Scientist: Which surface of the target, a GNAT family N-acetyltransferase from Absicoccus, does this nanobody cover?

Target: MSLEVRKANVDDFPRVRYFYQYCEKHGDQVHTLEKINDDMLREAVENEKVYLCFQEDNLIGAMILKVEERKAWITHIAIHPAFFGRGILNMMVQYALDHLQANNITNVQLFIPEDNIQQANMFKNLGFKPGTGSWLEYLFEE

Starting nanobody: QVQLQESGGGLVQPGGSLRLSCAASGTTFKNSRQGWYRQAPGKERELVASIGSKGMFIYAESVEGRFTISRDNVKNTLYLQMNSLKPEDTAMYYCRDKKSRSWGQGTQVTVSS

Backbone model:
């Protein structure tokens, strides 16, 4: 199996937006911090944070890599539903880890919702471990 | 002690070809993932191509159809066949083995008319 990877550029925004919308409606996504919206996605594309995965010119995967100093987050991993169960998620995450390590990142994090045990186990098999802290939220209400 | 030694770089004209090799000692490429990475001055190090233990391939889209990664498990050697070279391919090329977490020292590829 052969995959091609590149960063999204600004000309890709409509295609990437449609892809995430399609995956949200028809499949699973890995969300780490926040739901995707047009403003967030446009910022990520403009700042070269979005990575696209292709097979024979078909967009089949996307993810966002956020970097601050020597830390990084993998967020919003989406895979085309027709490609589930083919190891695409594994390959995309391995690419991200290798790319980030090659560029001096020492800590890579992602968020898995508590009730998604299947995804949590998949990432544990890739070498991720539970963090040493707690995730705490303060939600403002009207 | 793990050592990765790249070779095959050089100066070539646009449209030319080169074949890079990475010979390994102190580790076995079989059952591990290897890759070729490149870095141009002032740029981040980027994946060019990688090959899994069971023939799963990842390419940078910019080299798709022009570059081919391969591995000889008997010789414990990784290859990158580079065809239709462009000035944008100019960089230091590095071999990586994931299992040993090792990098080679790099081989320079320069594409210039």

Colleague: It covers the target's N-terminal strand and a neighboring helix. The binder's CDR2 pairs with the strand, backbone to backbone, while CDR and framework side chains meet the helix. Every structure and binding outcome here is a computational prediction, not a measurement. Numbering is sequential along each chain, with no antibody scheme.

Scientist: For binding, is the R33A/R96D design an upgrade or a downgrade?

Colleague: A large predicted downgrade. In the starting binder, CDR1's Arg33 hydrogen-bonds to target Gln94, while CDR3's Arg96 forms a salt bridge with target Asp98 and a hydrogen bond to Gln101. The variant cannot be reliably placed. Losing those bonds and putting an acid near Asp98 may both contribute.

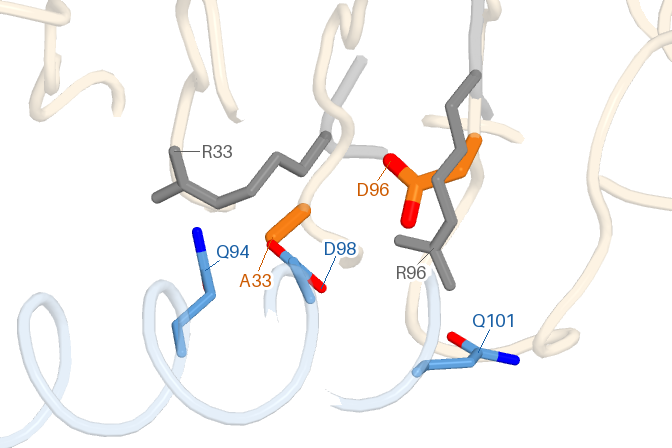
R33A/R96D near target Gln94, Asp98 and Gln101, with old side chains gray, new ones orange and target residues blue. Each close-up shows one of several predicted models, with close polar atoms joined by dashes; the description keeps to bonds found in a majority of the models.

Scientist: What's the binding verdict on G55F/Y59Q?

Colleague: Unfavorable: much weaker predicted binding. In CDR2, Gly55 makes a backbone hydrogen bond with target Met1, and Tyr59 does so with Leu3 and Val5. No dependable complex emerges after the substitutions. They may disturb the strand pairing, though neither can be singled out.

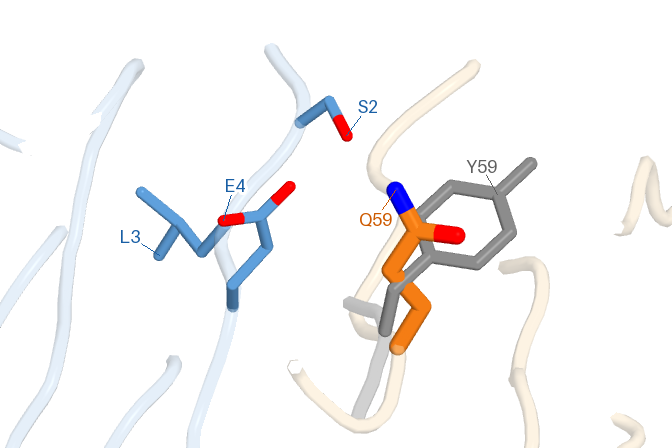
Y59Q beside target Ser2, Leu3 and Glu4.

Scientist: I58V/Y59D: keep or toss?

Colleague: Toss; modelled binding worsens sharply, and the binder's placement becomes uncertain. Its Ile58 originally rests against target Val5 and Met91. Valine may underfill that hydrophobic patch, while aspartate is a poor strand former and would lie near the target's acidic Glu4.

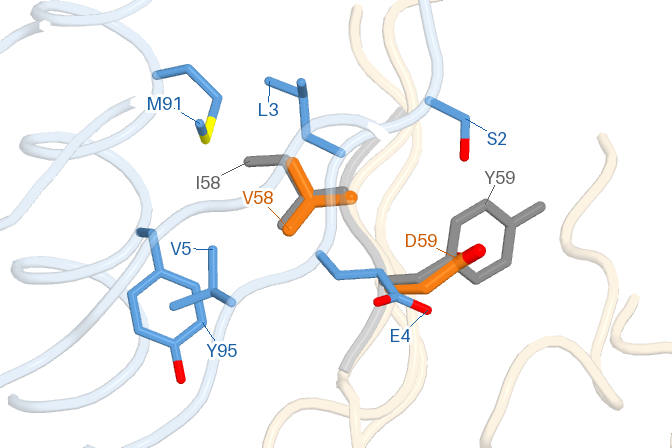
I58V/Y59D with target residues including Glu4, Val5, Met91 and Tyr95.

Scientist: What's G52F likely to do to binding?

Colleague: It is predicted to enhance it. CDR2's Gly52 has no consistent target contact, whereas Phe52 lies against Met91 and Gln94 on the target helix. Covering that surface probably outweighs two losses: binder Glu44's hydrogen bond to target His99, and binder Arg45's contact with target Ala102. This design becomes the current lead.

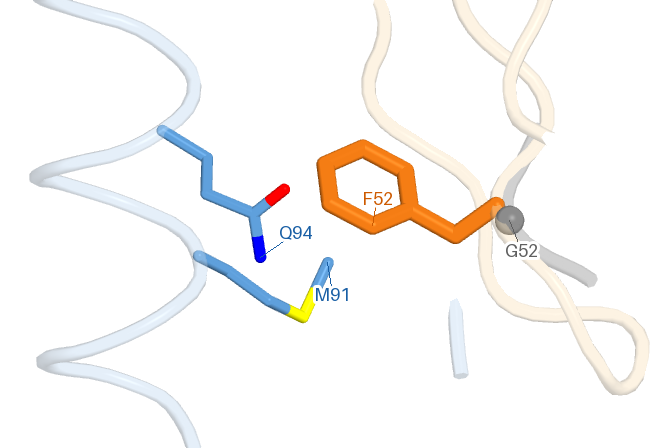
G52F beside target Met91 and Gln94.

Scientist: Which direction does binding move with K54N?

Colleague: Nowhere; the prediction stays about flat. CDR2's Lys54 has no lasting target partner, and asparagine only grazes target Met91, so little seems at stake. The current lead keeps lysine.

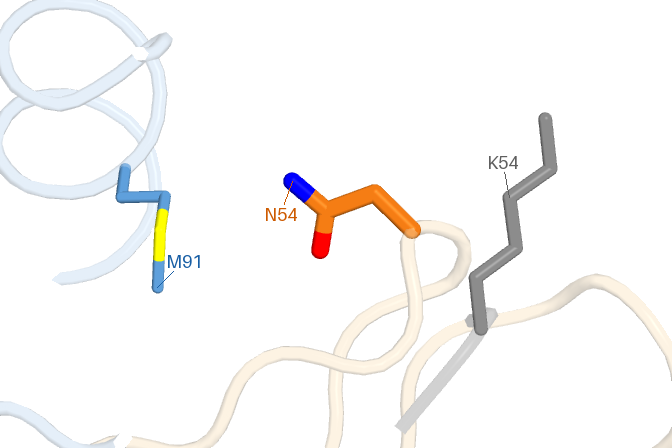
K54N near target Met91.

Scientist: M56F/I58R would impair recognition of the target. True?

Colleague: True, and severely, according to the prediction. In the current lead, Met56 contacts target Met1 and Met91, and Ile58 contacts target Met91 and Tyr95. The variant has no trustworthy docked arrangement. Burying arginine's charge there is plausibly costly, and the rigid phenylalanine may also fit poorly.

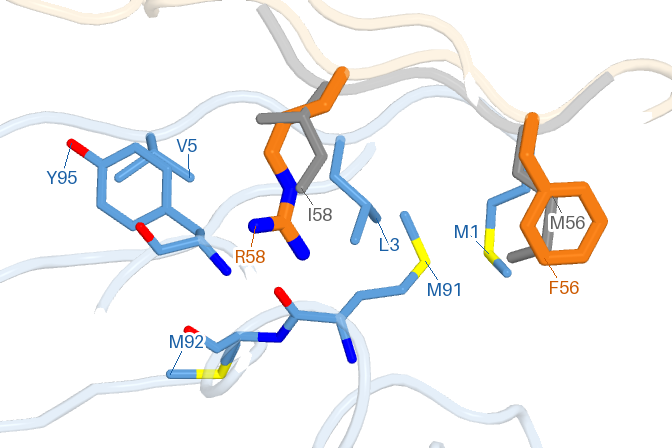
M56F/I58R laid onto the earlier design's pose, with target residues including Met1, Met91 and Tyr95.

Scientist: Is F57Y/Y59W an upgrade or a downgrade?

Colleague: Neither; a sideways move in predicted binding. Binder position 57 keeps its backbone bonds to target Met1 and Leu3, and position 59 keeps those to Leu3 and Val5, although Phe57's contact with target Ser2 goes. The pairing apparently accepts these aromatic replacements, but they aren't carried forward.

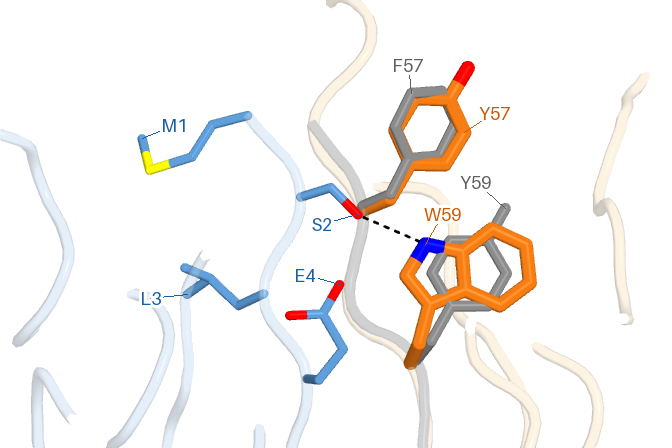
F57Y/Y59W along target Met1 through Glu4.

Scientist: What's the verdict on F57R/Y59L?

Colleague: Unfavorable: weaker computed binding. The same backbone bonds survive and the contact with target Ser2 again disappears, so contacts alone don't explain the difference. Perhaps aromatic side chains support this binder strand better.

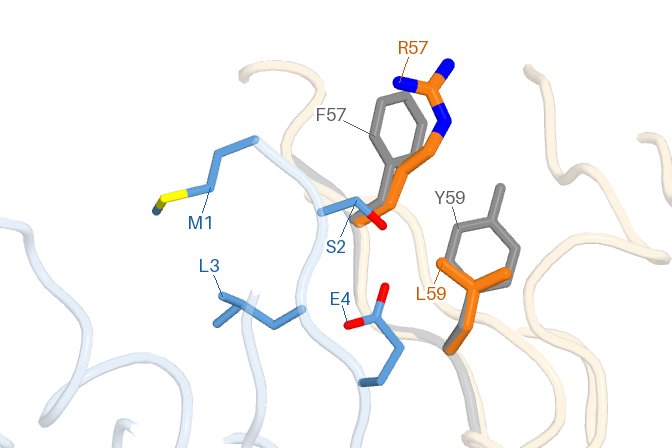
F57R/Y59L along target Met1 through Glu4.

Scientist: F57W/Y59F: keep or toss, binding-wise?

Colleague: Toss; predicted binding is far worse. The binder sits differently, and both positions lose their strand pairing. Its Trp57 merely brushes target Tyr95, and its Phe59 hardly reaches target Ala102. Aromatic character alone seems insufficient.

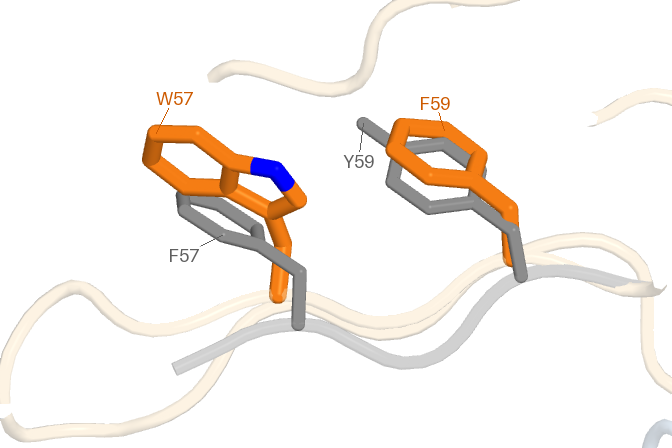
F57W/Y59F, with the old binder laid onto the new pose and no target residue close enough to draw.

Scientist: What's K98S/R101G likely to do?

Colleague: Likely enhance binding, the prediction says. In CDR3, Lys98's salt bridge to target Asp98 gives way to a faint serine contact, while binder position 101 only skims target Gln101 before and after. Binder Arg45 regains its contact with target Ala102. These changes don't clearly explain the gain, though less crowding of positive charge in CDR3 might help. Both substitutions join G52F in the current lead.

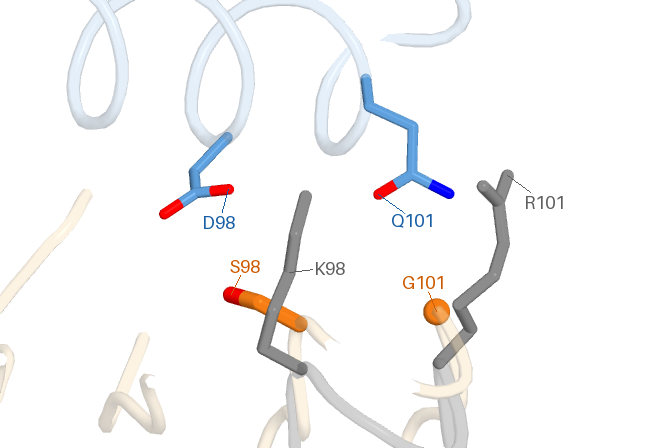
K98S/R101G near target Asp98 and Gln101.

Scientist: Which way does binding move with K54N/I58L?

Colleague: Upward, as modelled. Where binder Ile58 touches target Val5 and Met91, Leu58 reaches Leu3, Glu4 and Tyr95 as well. Binder position 54 still has no stable contact, and K54N alone was neutral, so leucine's fit between strand and helix is the likelier cause.

Elsewhere, binder Met56 and Phe57 gain contacts with target Met1 and Ser2, respectively, and binder Ser98 hydrogen-bonds to target Asp98. Binder Tyr37 loses its contact with target Ala102, and binder Gly55 its backbone bond to Met1. The current lead takes both substitutions.

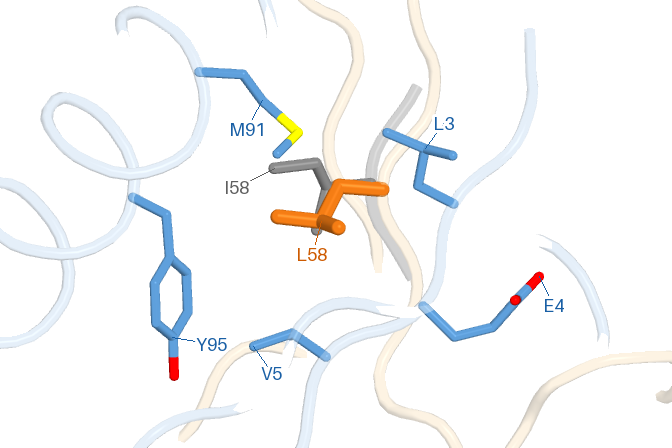
I58L among target Leu3, Glu4, Val5, Met91 and Tyr95.

Scientist: L58Q would impair recognition. True?

Colleague: True; predicted recognition suffers greatly. Binder Leu58 spans the target's strand and helix, but with glutamine no convincing complex appears. The two are similar in size, which suggests that this largely hydrophobic patch disfavors a polar amide.

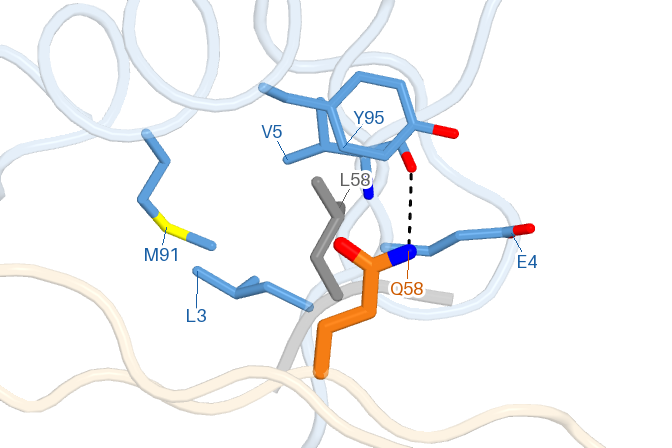
L58Q with target Leu3, Glu4, Val5, Met91 and Tyr95.

Scientist: Is R33N/F57M an upgrade or a downgrade?

Colleague: A predicted downgrade. In the current lead, Arg33 leans on target Gln94 and forms a salt bridge with Asp98; the shorter, neutral asparagine scarcely reaches Gln94. Binder Met57 preserves the backbone pairing but loses target Ser2, while binder Met56 picks up target Ile88. The missing charge, the missing ring or both could be responsible.

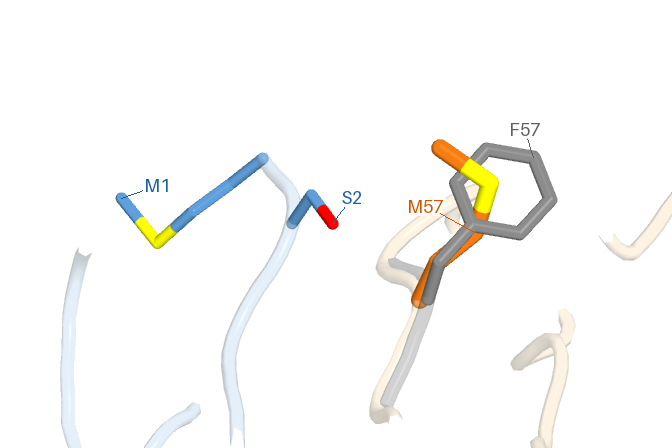
F57M beside target Met1 and Ser2.

Scientist: What's the binding verdict on F57P?

Colleague: Unfavorable: far weaker in the prediction. Binder Pro57 still touches target Ser2 and bonds to Leu3, but the backbone bond to Met1 is gone. Proline has no amide hydrogen to donate, which probably frays the pairing. Other contacts shift too: binder Tyr37 regains target Ala102, for example, but binder Glu44 loses its salt bridge to target Lys7.

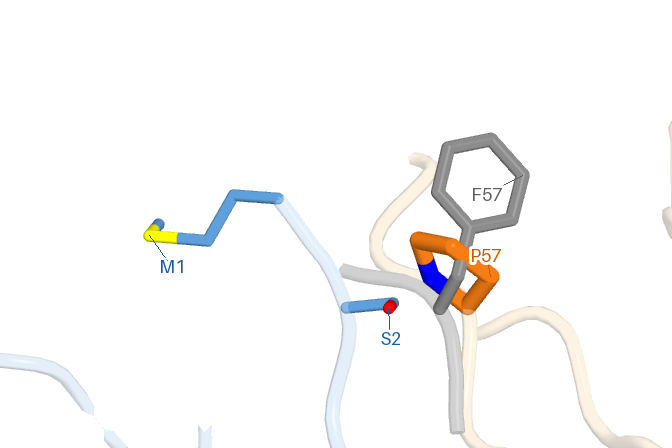
F57P beside target Met1 and Ser2.

Scientist: R33I/G55V: keep or toss?

Colleague: Toss; expected binding falls steeply. Binder Ile33 still meets target Gln94 but cannot form arginine's salt bridge with Asp98. Binder Val55 makes a backbone bond to target Met1, which glycine only grazes in the current lead, yet binder Met56 and Phe57 lose their packing against Met1 and Ser2. Lost charge pairing and a less flexible CDR2 are both plausible causes.

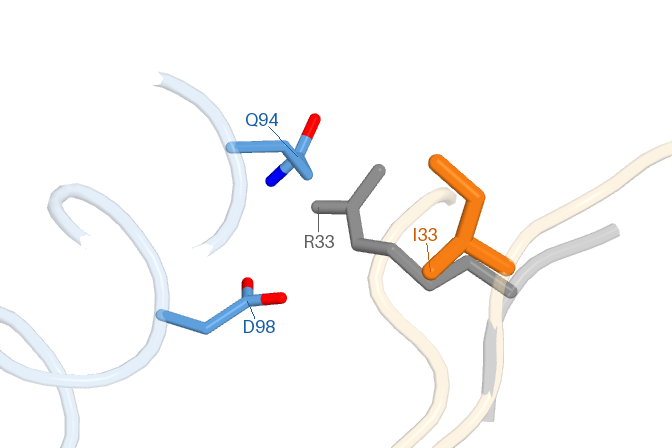
R33I near target Gln94 and Asp98.

Scientist: Which design comes out best overall?

Colleague: G52F/K54N/I58L/K98S/R101G. Its predicted binding is far better than the starting nanobody's, and its interface is modelled with confidence.

Final sequence: QVQLQESGGGLVQPGGSLRLSCAASGTTFKNSRQGWYRQAPGKERELVASIFSNGMFLYAESVEGRFTISRDNVKNTLYLQMNSLKPEDTAMYYCRDSKSGSWGQGTQVTVSS

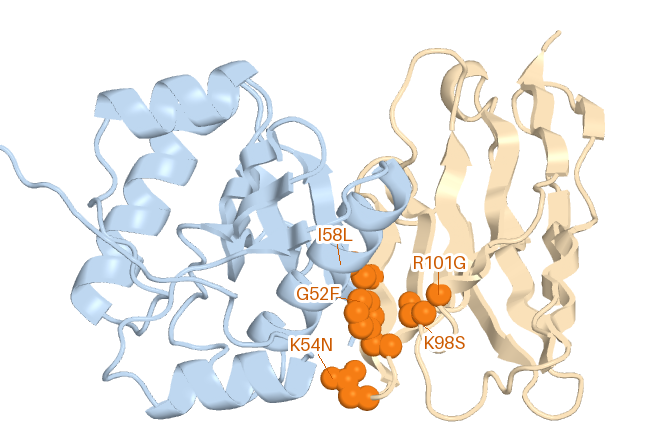
The final complex, with the target pale blue, the binder pale orange and side chains that differ from the start as orange spheres.

Scientist: So what does this target want from a binder?

Colleague: The predictions favor backbone pairing from binder positions 57 and 59 to target Met1, Leu3 and Val5, with Phe57 and Tyr59, or Tyr57 and Trp59, as side chains. They favor hydrophobic cover around target Met91, from phenylalanine at binder position 52 and leucine at 58. Around target Asp98, they favor binder Arg33 and Arg96, with small residues at 98 and 101, though that evidence comes from paired substitutions. The framework adds modelled salt bridges from Glu44 and Glu61 to target Lys7 and Arg6.

They argue against proline at binder position 57 and polar or charged side chains at 58. Less certainly, they also disfavor removing Arg33 or Arg96, replacing Gly55 with something bulky, stripping the rings from 57 and 59, or combining Trp57 with Phe59.